User: What surface does this antibody Fv cover on its target, a stretch of HEAT repeats from Candidatus Micrarchaeota?

Target: MNDVIAVLIKKLSSKSVLERKEAIRGLKQHMGNSHMARLSLDYISEHDPSYTIRNLARQALPTQEKTPIWERTHVFSTEG

Starting Fv: VH: QVQLTESGPGLVAPSQSLSITCTVSGFYFFLLADHWVRQPPGKGLEWLVVIWQNEDKDYNSALKSRLSISKDNSKSQVFLKMNSLQTDDTAMYYCARGLFLEYWGQGTTLTVSS VL: DIELTQSPATLSVTPGDSVSLSCRASQSVDDVLHWYQQKSHESPRLLIKYASKLDSGIPSRFSGSGSGTDFTLSINSVETEDFGMYFCQQGDYHSYTFGGGTKLEIK

Co-folded model of the target and the binder:
């Protein structure tokens, strides 16, 4: 249980992009029942030097809603 | 909240070895890397060494032959050892944590003097 | 080894002025460049990550730009609390390098 998550978190230190991708996919599967998996993905989404890895981690996080482009426009200025 | 605290000998004679400990507290999850950085009085920052969670290490190439780093996860401690000290090793020594040094300790002063 | 050259070495300004600090890398670092502030008798504090992204809690008067080899930290309307040293830093999983720093001081 915690051993699996610890192994995955250690793989986030790999210099191999492929190993870091694998770790992110594994942590995603445990995010619903592990606070550490969620915090690790949140950290990587902001801090990994690879754009691809940051994006993959961000896509795994449930707190991000996919906001359509049209929803990001000028609507906020007038609708209280 | 993450806090890092360095402790070391303060004053050391030339040719001796430095041993400094970084103790991490208040940490609710571990970050991927621990670093040592030094700053001579009135000068800039010099990165020394990193230890990764998988225990891989990377060193400042100019100082590699004199540096070693280790950690004890059960005590939340990271250790720096530096051999063959000279007066120009006098500096503030910081530990830092994160992939690009997001969290810093308060630093501990090392003076190398006869 | 990647060298980072910061310029100018010292900027003397009056509060309310806007300033720009330069960091140049000896070879491309893509966007993997970070900025730190160090006030007198304090540890460095992360300001900007990946050239342009403000760290949490950093005032919006700070901004960063650049990629590759040329990077700029800008402070719009300097406040008295902003005086101190500014360092750029590059690195990933291989090695880490700091620039020599720029001192921002009151004129």
């Amino acid at each position: 249980m915690n051993d699996v998550i610890a192994v995955l978190i250690k793989k986030l230190s790999s210099k191999s992009v492929l190993e870091r991708k694998e770790a992110i996919r594994g942590l995603k599967q445990h995010m619903g029942n592990s606070h550490m998996a969620r915090l690790s993905l949140d950290y990587i989404s902001e801090h990994d030097p690879s754009y691809t890895i940051r994006n993959l981690a961000r896509q795994a996080l449930p707190t991000q809603e996919k906001t359509p482009i049209w929803e990001r426009t000028h609507v906020f200025s007038t609708e209280g | 909240q993450v806090q890092l605290t360095e402790s070391g000998p303060g004053l050391v004679a030339p040719s001796q070895s430095l041993s400094i400990t970084c103790t991490v507290s208040g940490f609710y999850f571990f970050l991927l890397a621990d670093h040592w950085v030094r700053q001579p009085p009135g000068k800039g920052l010099e990165w020394l060494v990193v230890i990764w969670q998988n225990e891989d290490k990377d060193y400042n190439s100019a100082l590699k032959s004199r540096l070693s780093i280790s950690k004890d996860n059960s005590k939340s401690q990271v250790f720096l050892k530096m051999n063959s000290l000279q007066t120009d090793d006098t500096a503030m020594y910081y530990c830092a944590r994160g992939l690009f040094l997001e969290y810093w300790g308060q630093g501990t002063t090392l003076t190398v003097s006869s | 080894d990647i060298e980072l050259t910061q310029s100018p070495a010292t900027l003397s300004v009056t509060p309310g002025d806007s300033v720009s600090l330069s960091c140049r890398a000896s070879q491309s670092v893509d966007d993997v460049l970070h900025w730190y502030q160090q006030k007198s008798h304090e540890s460095p504090r992360l300001l900007i990550k990946y050239a342009s992204k403000l760290d949490s809690g950093i005032p919006s008067r700070f901004s960063g730009s650049g990629s590759g080899t040329d990077f700029t930290l800008s402070i719009n309307s300097v406040e008295t609390e902003d005086f101190g040293m500014y360092f750029c830093q590059q690195g990933d999983y291989h090695s880490y390098t700091f620039g020599g720093g720029t001192k921002l001081e009151i004129k």

Expert: It covers neighbouring helices and the loops that follow them. On one side, the target offers Ile9, Lys10, Leu12, Ser13 and Lys15. On the other, Tyr43 and His47 lie under the heavy chain, while Glu46, Pro49 and Arg54 face the light chain. Numbering is sequential along each chain and follows no antibody scheme. All structures here are predicted, and each effect comes from comparing computed interfaces, with nothing measured.

User: What happens with heavy-chain N54S/D58H plus light-chain Y50E?

Expert: The variant ranks lower, so the starting design remains the baseline. Originally, heavy-chain Asn54 rests on target Ser13, heavy-chain Asp58 forms a salt bridge with target Lys15, and light-chain Tyr50 hydrogen-bonds to the backbone of target His47 and Asp48. The variant cannot be placed reliably, so its contacts are unknown. Losing the charge pair may matter, but no mutation can be singled out.

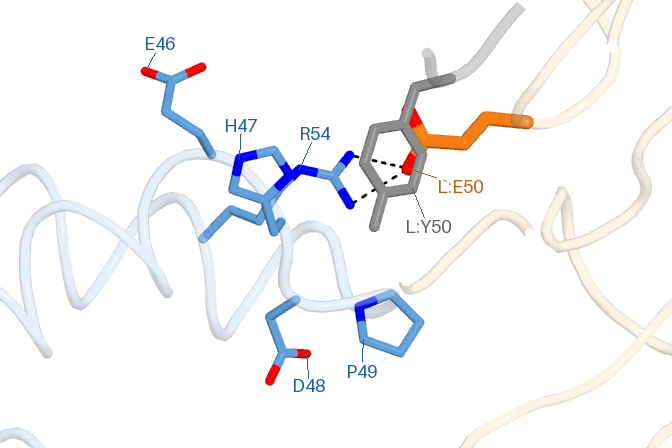
Light-chain Y50E, with the old side chain gray, the new one orange, and target Glu46, His47, Asp48, Pro49 and Arg54 blue. Only one of the repeated predictions is pictured each time, with dashes for its possible hydrogen bonds; the text counts only contacts that most of the models share.

User: What about light-chain Y93K, in CDR-L3?

Expert: The predicted effect is neutral, and the baseline stands. The tyrosine hydrogen-bonds to target Asp48 and the Leu12 backbone, and lies against Lys15, Arg20 and Pro49. Lysine only grazes target Ser14, Lys15 and Arg20. The contacts do not explain why this loss is tolerated.

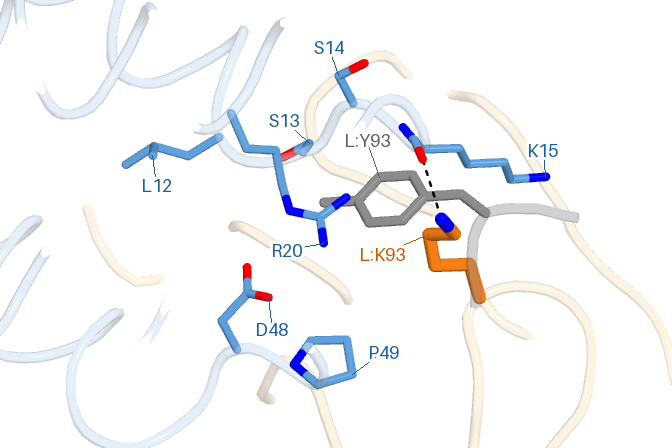
Light-chain Y93K beside target Leu12, Lys15, Arg20, Asp48 and Pro49.

User: And heavy-chain F100L, in CDR-H3?

Expert: This is a far better predicted binder and becomes the baseline. Both side chains sit against target His47, and elsewhere heavy-chain Asn54 gains a backbone hydrogen bond to target Ser13. The smaller leucine may let the loops settle more comfortably, though the contacts hardly account for so large a gain.

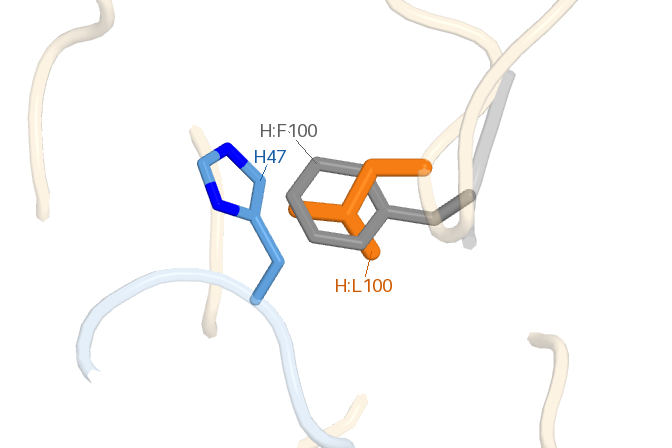
Heavy-chain F100L at target His47, with the old binder laid onto the new pose.

User: How does light-chain Y93F fare?

Expert: It ranks about level and is not kept. Removing the hydroxyl removes the hydrogen bonds to target Leu12 and Asp48, while the ring still meets Ser13, Lys15, Arg20 and Pro49 and adds Ser14. Together with the lysine variant, this suggests those bonds contribute little overall.

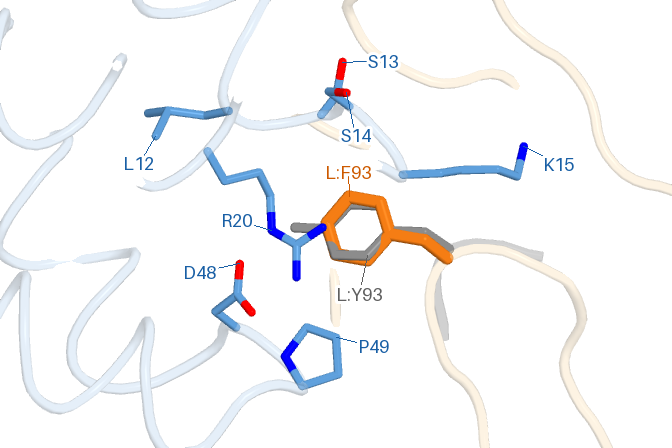
Light-chain Y93F among target Ser13, Ser14, Lys15, Arg20 and Pro49.

User: What does heavy-chain F30I with light-chain V32N/Y93M do?

Expert: The predicted effect is positive, and all three mutations enter the baseline. Heavy-chain Phe30, by now only brushing target Thr78, becomes an isoleucine that brushes target Ile9. Light-chain Asn32 keeps valine's contact with target Pro49 and adds a hydrogen bond to its backbone. Light-chain Met93 covers the same residues as tyrosine, trading the old hydrogen bonds for one from its own backbone to target Lys15. Heavy-chain Trp52 also reaches target Ser13. An amide donor and a flexible methionine plausibly suit these loops, but the credit cannot be divided.

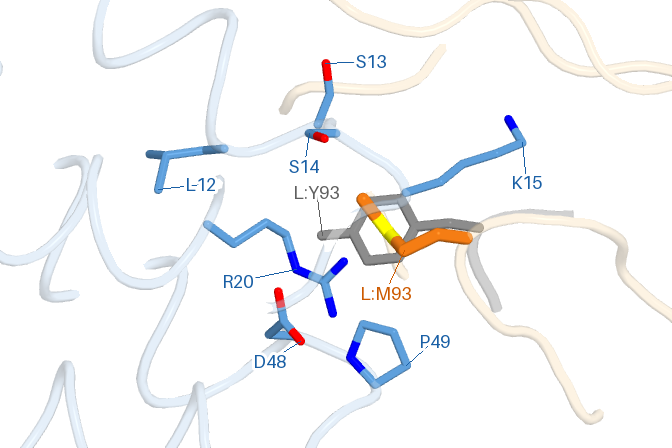
Light-chain Y93M with target Ser13, Lys15, Arg20 and Pro49.

User: What is the effect of heavy-chain L32P, in CDR-H1?

Expert: It gives a poorer predicted binder, so leucine stays. Leucine spans target Leu12, Tyr43 and Ile44, whereas proline reaches only Tyr43. Heavy-chain Trp52 loses its contact with target Ser13, and heavy-chain Asn54 its hydrogen bonds there. Proline probably underfills this hydrophobic patch, and its constrained backbone may shift the neighbouring loop.

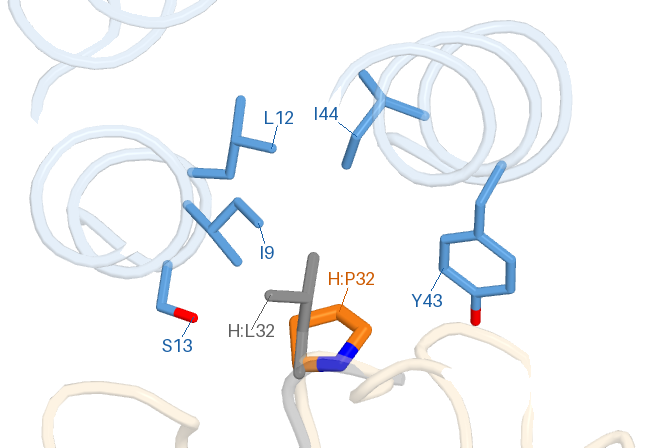
Heavy-chain L32P facing target Leu12, Tyr43 and Ile44.

User: How about heavy-chain R97K/L100P with light-chain G91V?

Expert: That variant ranks far lower and is dropped. In the baseline, heavy-chain Arg97 has no stable target contact, heavy-chain Leu100 leans on target His47, and light-chain Gly91 skims target Pro49. No dependable arrangement emerges for the variant. Proline could distort CDR-H3, or valine could crowd a space that suits glycine, but both are conjecture.

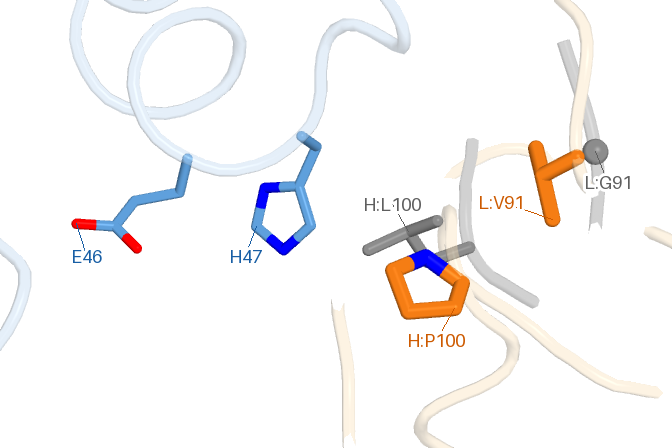
Heavy-chain L100P and light-chain G91V near target Glu46 and His47.

User: And light-chain D55E, in CDR-L2?

Expert: The ranking is essentially unchanged, as is the baseline. Neither acid makes a lasting target contact in this comparison, so a longer side chain with the same charge presumably has little to alter.

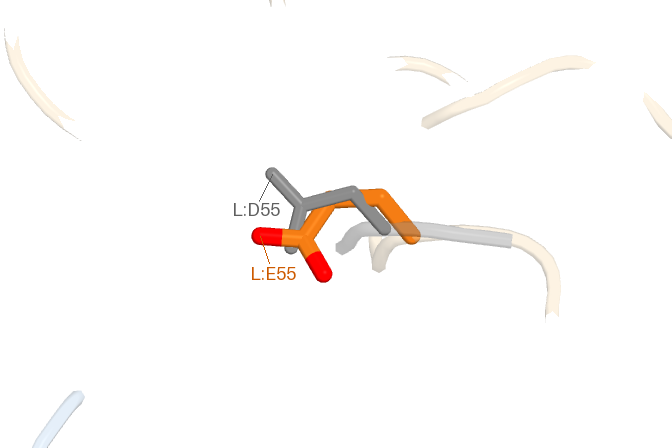
Light-chain D55E, with no target residue close enough to be drawn.

User: What about light-chain Y50Q, in the same loop?

Expert: It ranks higher and is carried forward. Tyrosine lies against target Glu46, His47 and Arg54 and hydrogen-bonds to the His47 and Asp48 backbone. Glutamine retains the Arg54 contact and bonds to the Glu46 backbone instead, while light-chain Asn32 loses its bond to target Pro49. A slimmer, neutral polar side chain may fit this charged edge better, even though it touches less of it.

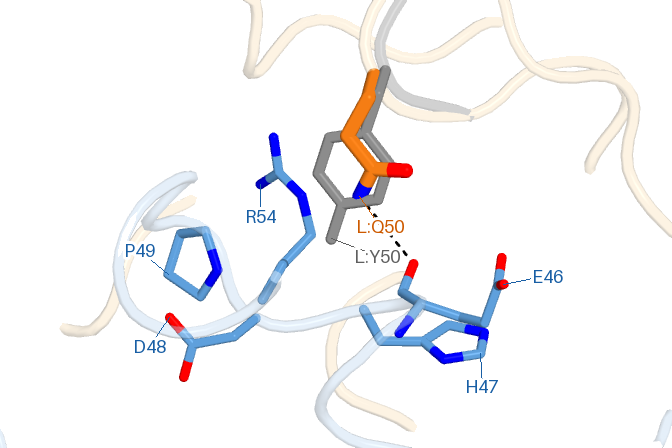
Light-chain Y50Q alongside target Glu46, His47, Asp48 and Arg54.

User: How does light-chain D92Y compare?

Expert: The predicted effect is negative, so aspartate remains. Either residue makes only glancing contact with target Pro49. Light-chain Asn32 regains its bond to that proline, but light-chain Met93 stops packing against target Lys15 and heavy-chain Trp52 leaves target Ser13. The bulky ring may displace its CDR-L3 neighbours without adding useful contact itself.

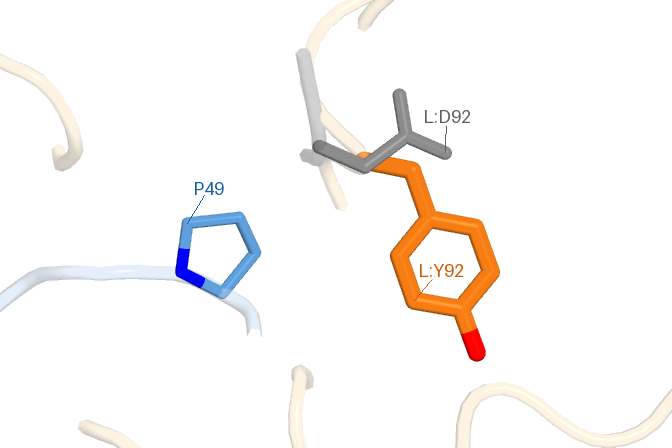
Light-chain D92Y next to target Pro49.

User: What comes of heavy-chain F29L?

Expert: It ranks about the same and is not adopted. This CDR-H1 phenylalanine touches target Met36, Leu39 and Tyr43 in the starting design but has no consistent partner in the current baseline. Leucine picks up target Leu39, with no evident benefit.

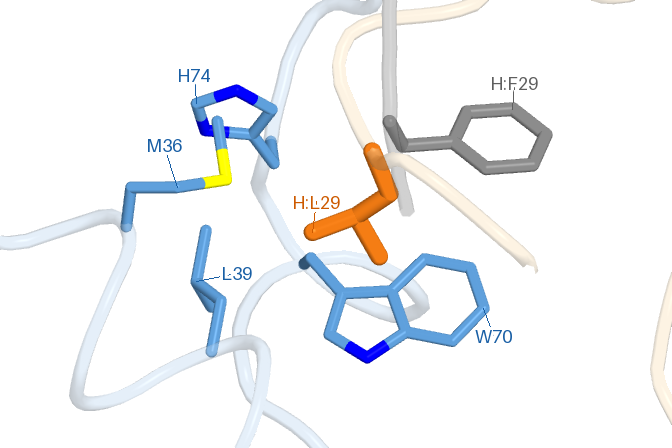
Heavy-chain F29L near target Met36, Leu39, Trp70 and His74.

User: And heavy-chain Q53H, in CDR-H2?

Expert: The result is a comparable predicted binder, so glutamine stays. Histidine keeps the contact with target Lys10 and adds Ile9. Heavy-chain Tyr28 also gains a backbone-to-backbone hydrogen bond with target Val75 and packing against Phe76. Why these additions bring no advantage is unclear.

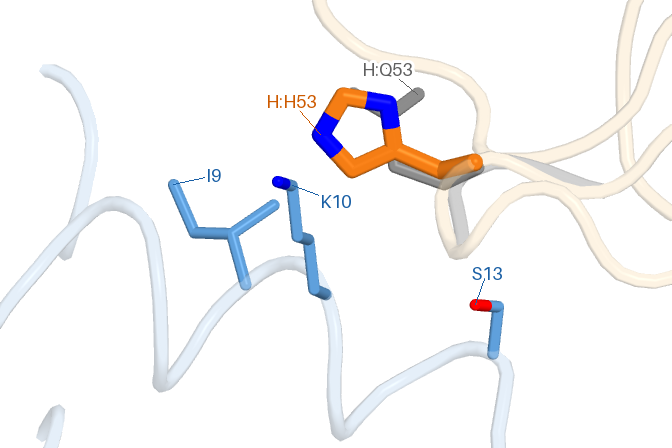
Heavy-chain Q53H beside target Ile9, Lys10 and Ser13.

User: What does heavy-chain L99H do in CDR-H3?

Expert: The variant ranks lower, leaving the baseline in place. Like leucine, histidine sits against target Tyr43 and His47 and bonds to Tyr43 through its backbone. The losses lie elsewhere: heavy-chain Leu32 leaves target Leu12, and heavy-chain Asn54 no longer hydrogen-bonds to target Ser13. A flat, polar ring here may change how the whole heavy chain sits.

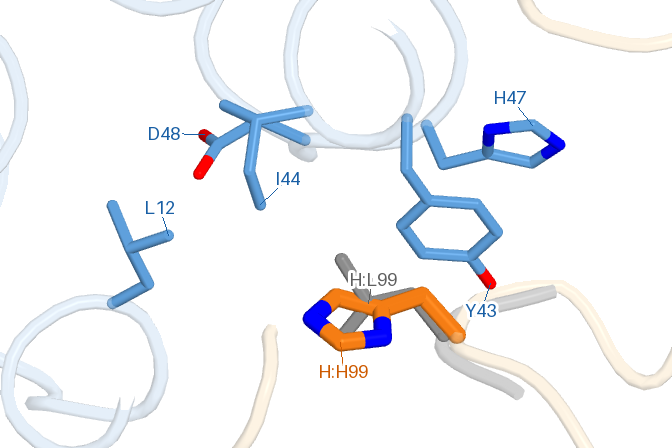
Heavy-chain L99H with target Leu12, Tyr43, Ile44 and His47.

User: How does heavy-chain I30T/W52R/D56S turn out?

Expert: Its predicted effect is negligible, and none of it is kept. In the heavy chain, Thr30 gives up isoleucine's contact with target Ile9, Arg52 replaces tryptophan against target Ser13 while approaching the like-charged Lys15, and Ser56 grazes target Ser13 where aspartate grazes Lys15. Light-chain Asn32 recovers its bond to target Pro49. The mutations may be individually mild or may offset one another.

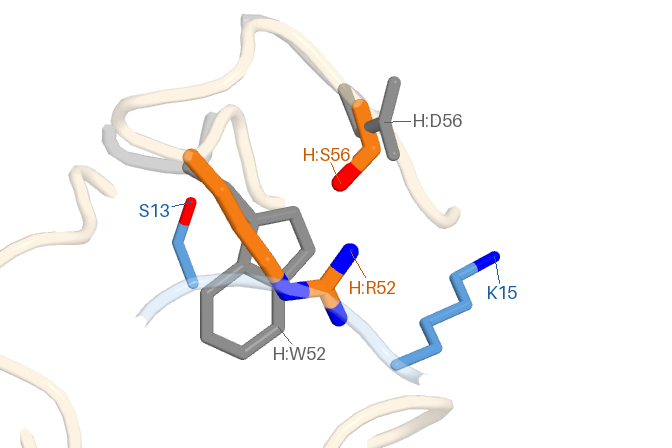
Heavy-chain W52R/D56S by target Ser13 and Lys15.

User: What about heavy-chain D56Q/D58E/L99I?

Expert: It ranks alongside the baseline without replacing it. Heavy-chain Gln56 makes fuller contact with target Lys15, heavy-chain Glu58 preserves the salt bridge to that lysine, and heavy-chain Ile99 reproduces leucine's contacts. Elsewhere in the heavy chain, Asn54 rearranges its bonding to target Ser13, Ile30 leaves target Ile9, and Tyr103 meets target Phe76. Exchanging acid for acid and aliphatic for aliphatic seems tolerable, at least in this combination.

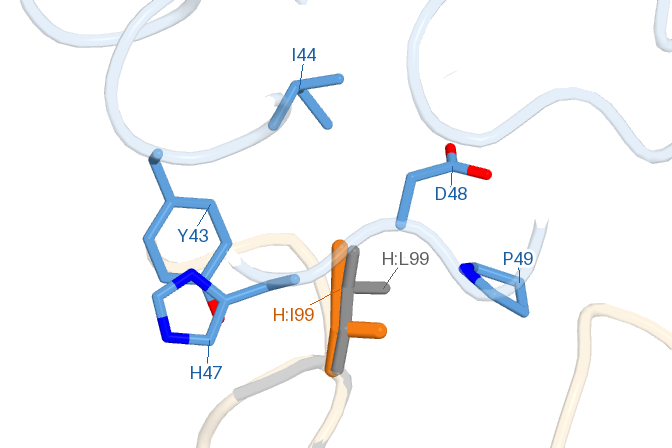
Heavy-chain L99I near target Tyr43, Ile44 and His47.

User: And heavy-chain Y28N?

Expert: There is no appreciable change in rank, so tyrosine stays. It skims target Met36, His74, Phe76 and Glu79, and asparagine is just as loosely placed by Leu39 and His74. This end of CDR-H1 appears peripheral.

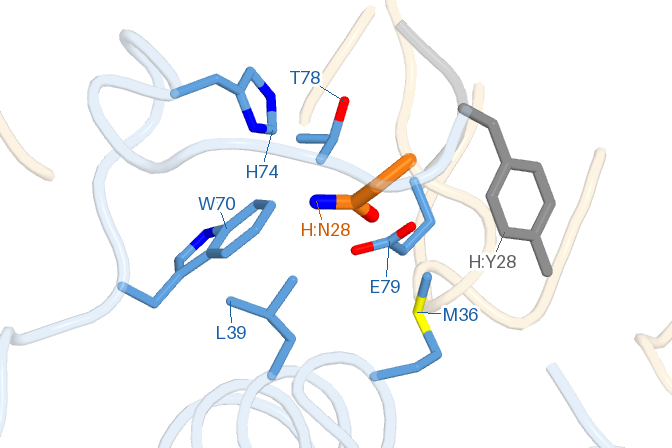
Heavy-chain Y28N among target Met36, Leu39, His74 and Glu79.

User: What happens with heavy-chain F29M?

Expert: The predicted effect is neutral, and the baseline holds. Methionine reaches target Leu39 and Tyr43, where phenylalanine has no persistent contact. As with leucine, extra packing from this position seems to count for little.

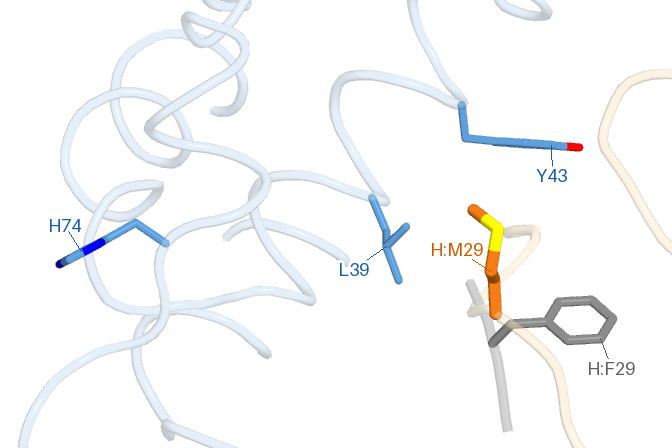
Heavy-chain F29M beside target Leu39, Tyr43 and His74.

User: How does heavy-chain Y28F/L99S/E102Y fare?

Expert: It is a far poorer predicted binder and is discarded. Heavy-chain Ser99 hydrogen-bonds to target Tyr43 but lacks leucine's packing against Tyr43 and His47. Heavy-chain Glu102 touches and hydrogen-bonds to both of those residues, whereas its tyrosine replacement lies on target Trp70. Heavy-chain Phe28 settles on target Phe76, and CDR-H2 loses contacts with target Lys10 and Ser13. Loosening the hold on target Tyr43 and His47 is a likely cause, although these mutations are not tested separately.

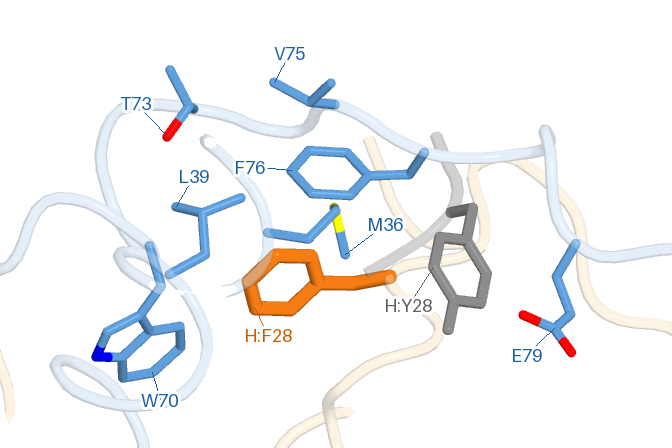
Heavy-chain Y28F with target Met36, Trp70, Val75 and Phe76.

User: Which design is best overall, and what does this target want from a binder?

Expert: The best carries heavy-chain F30I/F100L and light-chain V32N/Y50Q/Y93M, and it ranks far higher than the start.

Its sequence: VH: QVQLTESGPGLVAPSQSLSITCTVSGFYFILLADHWVRQPPGKGLEWLVVIWQNEDKDYNSALKSRLSISKDNSKSQVFLKMNSLQTDDTAMYYCARGLLLEYWGQGTTLTVSS VL: DIELTQSPATLSVTPGDSVSLSCRASQSVDDNLHWYQQKSHESPRLLIKQASKLDSGIPSRFSGSGSGTDFTLSINSVETEDFGMYFCQQGDMHSYTFGGGTKLEIK

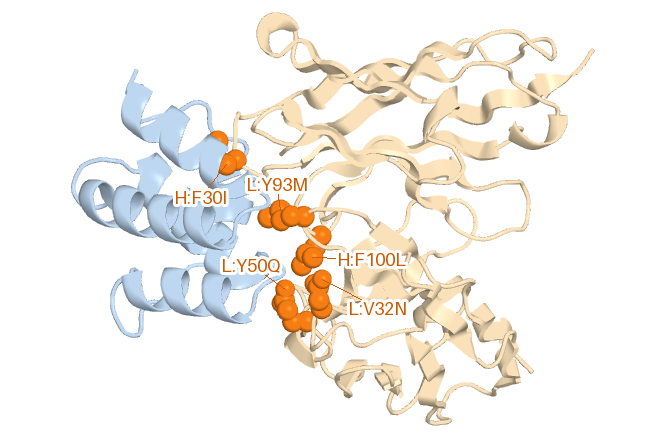
The whole final complex, with the target pale blue, the binder pale orange and the side chains that differ from the start as orange spheres.

The predictions favor an aliphatic core around target Tyr43 and His47. Heavy-chain Leu31, Leu32, Leu99 and Leu100 supply it, with Leu32 extending to target Leu12 and Ile44, and heavy-chain Glu102 adding hydrogen bonds. Leucine in place of phenylalanine at heavy-chain 100 gives the largest isolated gain.

Around that core, the favored design has polar partners: heavy-chain Asn54 for target Ser13, an acid at heavy-chain 58 for target Lys15, light-chain Asp31 for target Arg54, and light-chain Lys49 and Lys53 for target Glu46. These pairings are modelled, but none is tested alone. Glutamine is preferred to tyrosine at light-chain 50, while light-chain 93 and heavy-chain 28, 29 and 53 tolerate other side chains.

The predictions disfavor proline at heavy-chain 32, histidine at heavy-chain 99 and tyrosine at light-chain 92. Combined mutations also suggest caution with proline at heavy-chain 100, with replacing heavy-chain Leu99 and Glu102 together, and with removing the acid at heavy-chain 58 while adding one at light-chain 50. Overall, they reward a good fit around target Tyr43 through Pro49 more than extra contacts at the rim.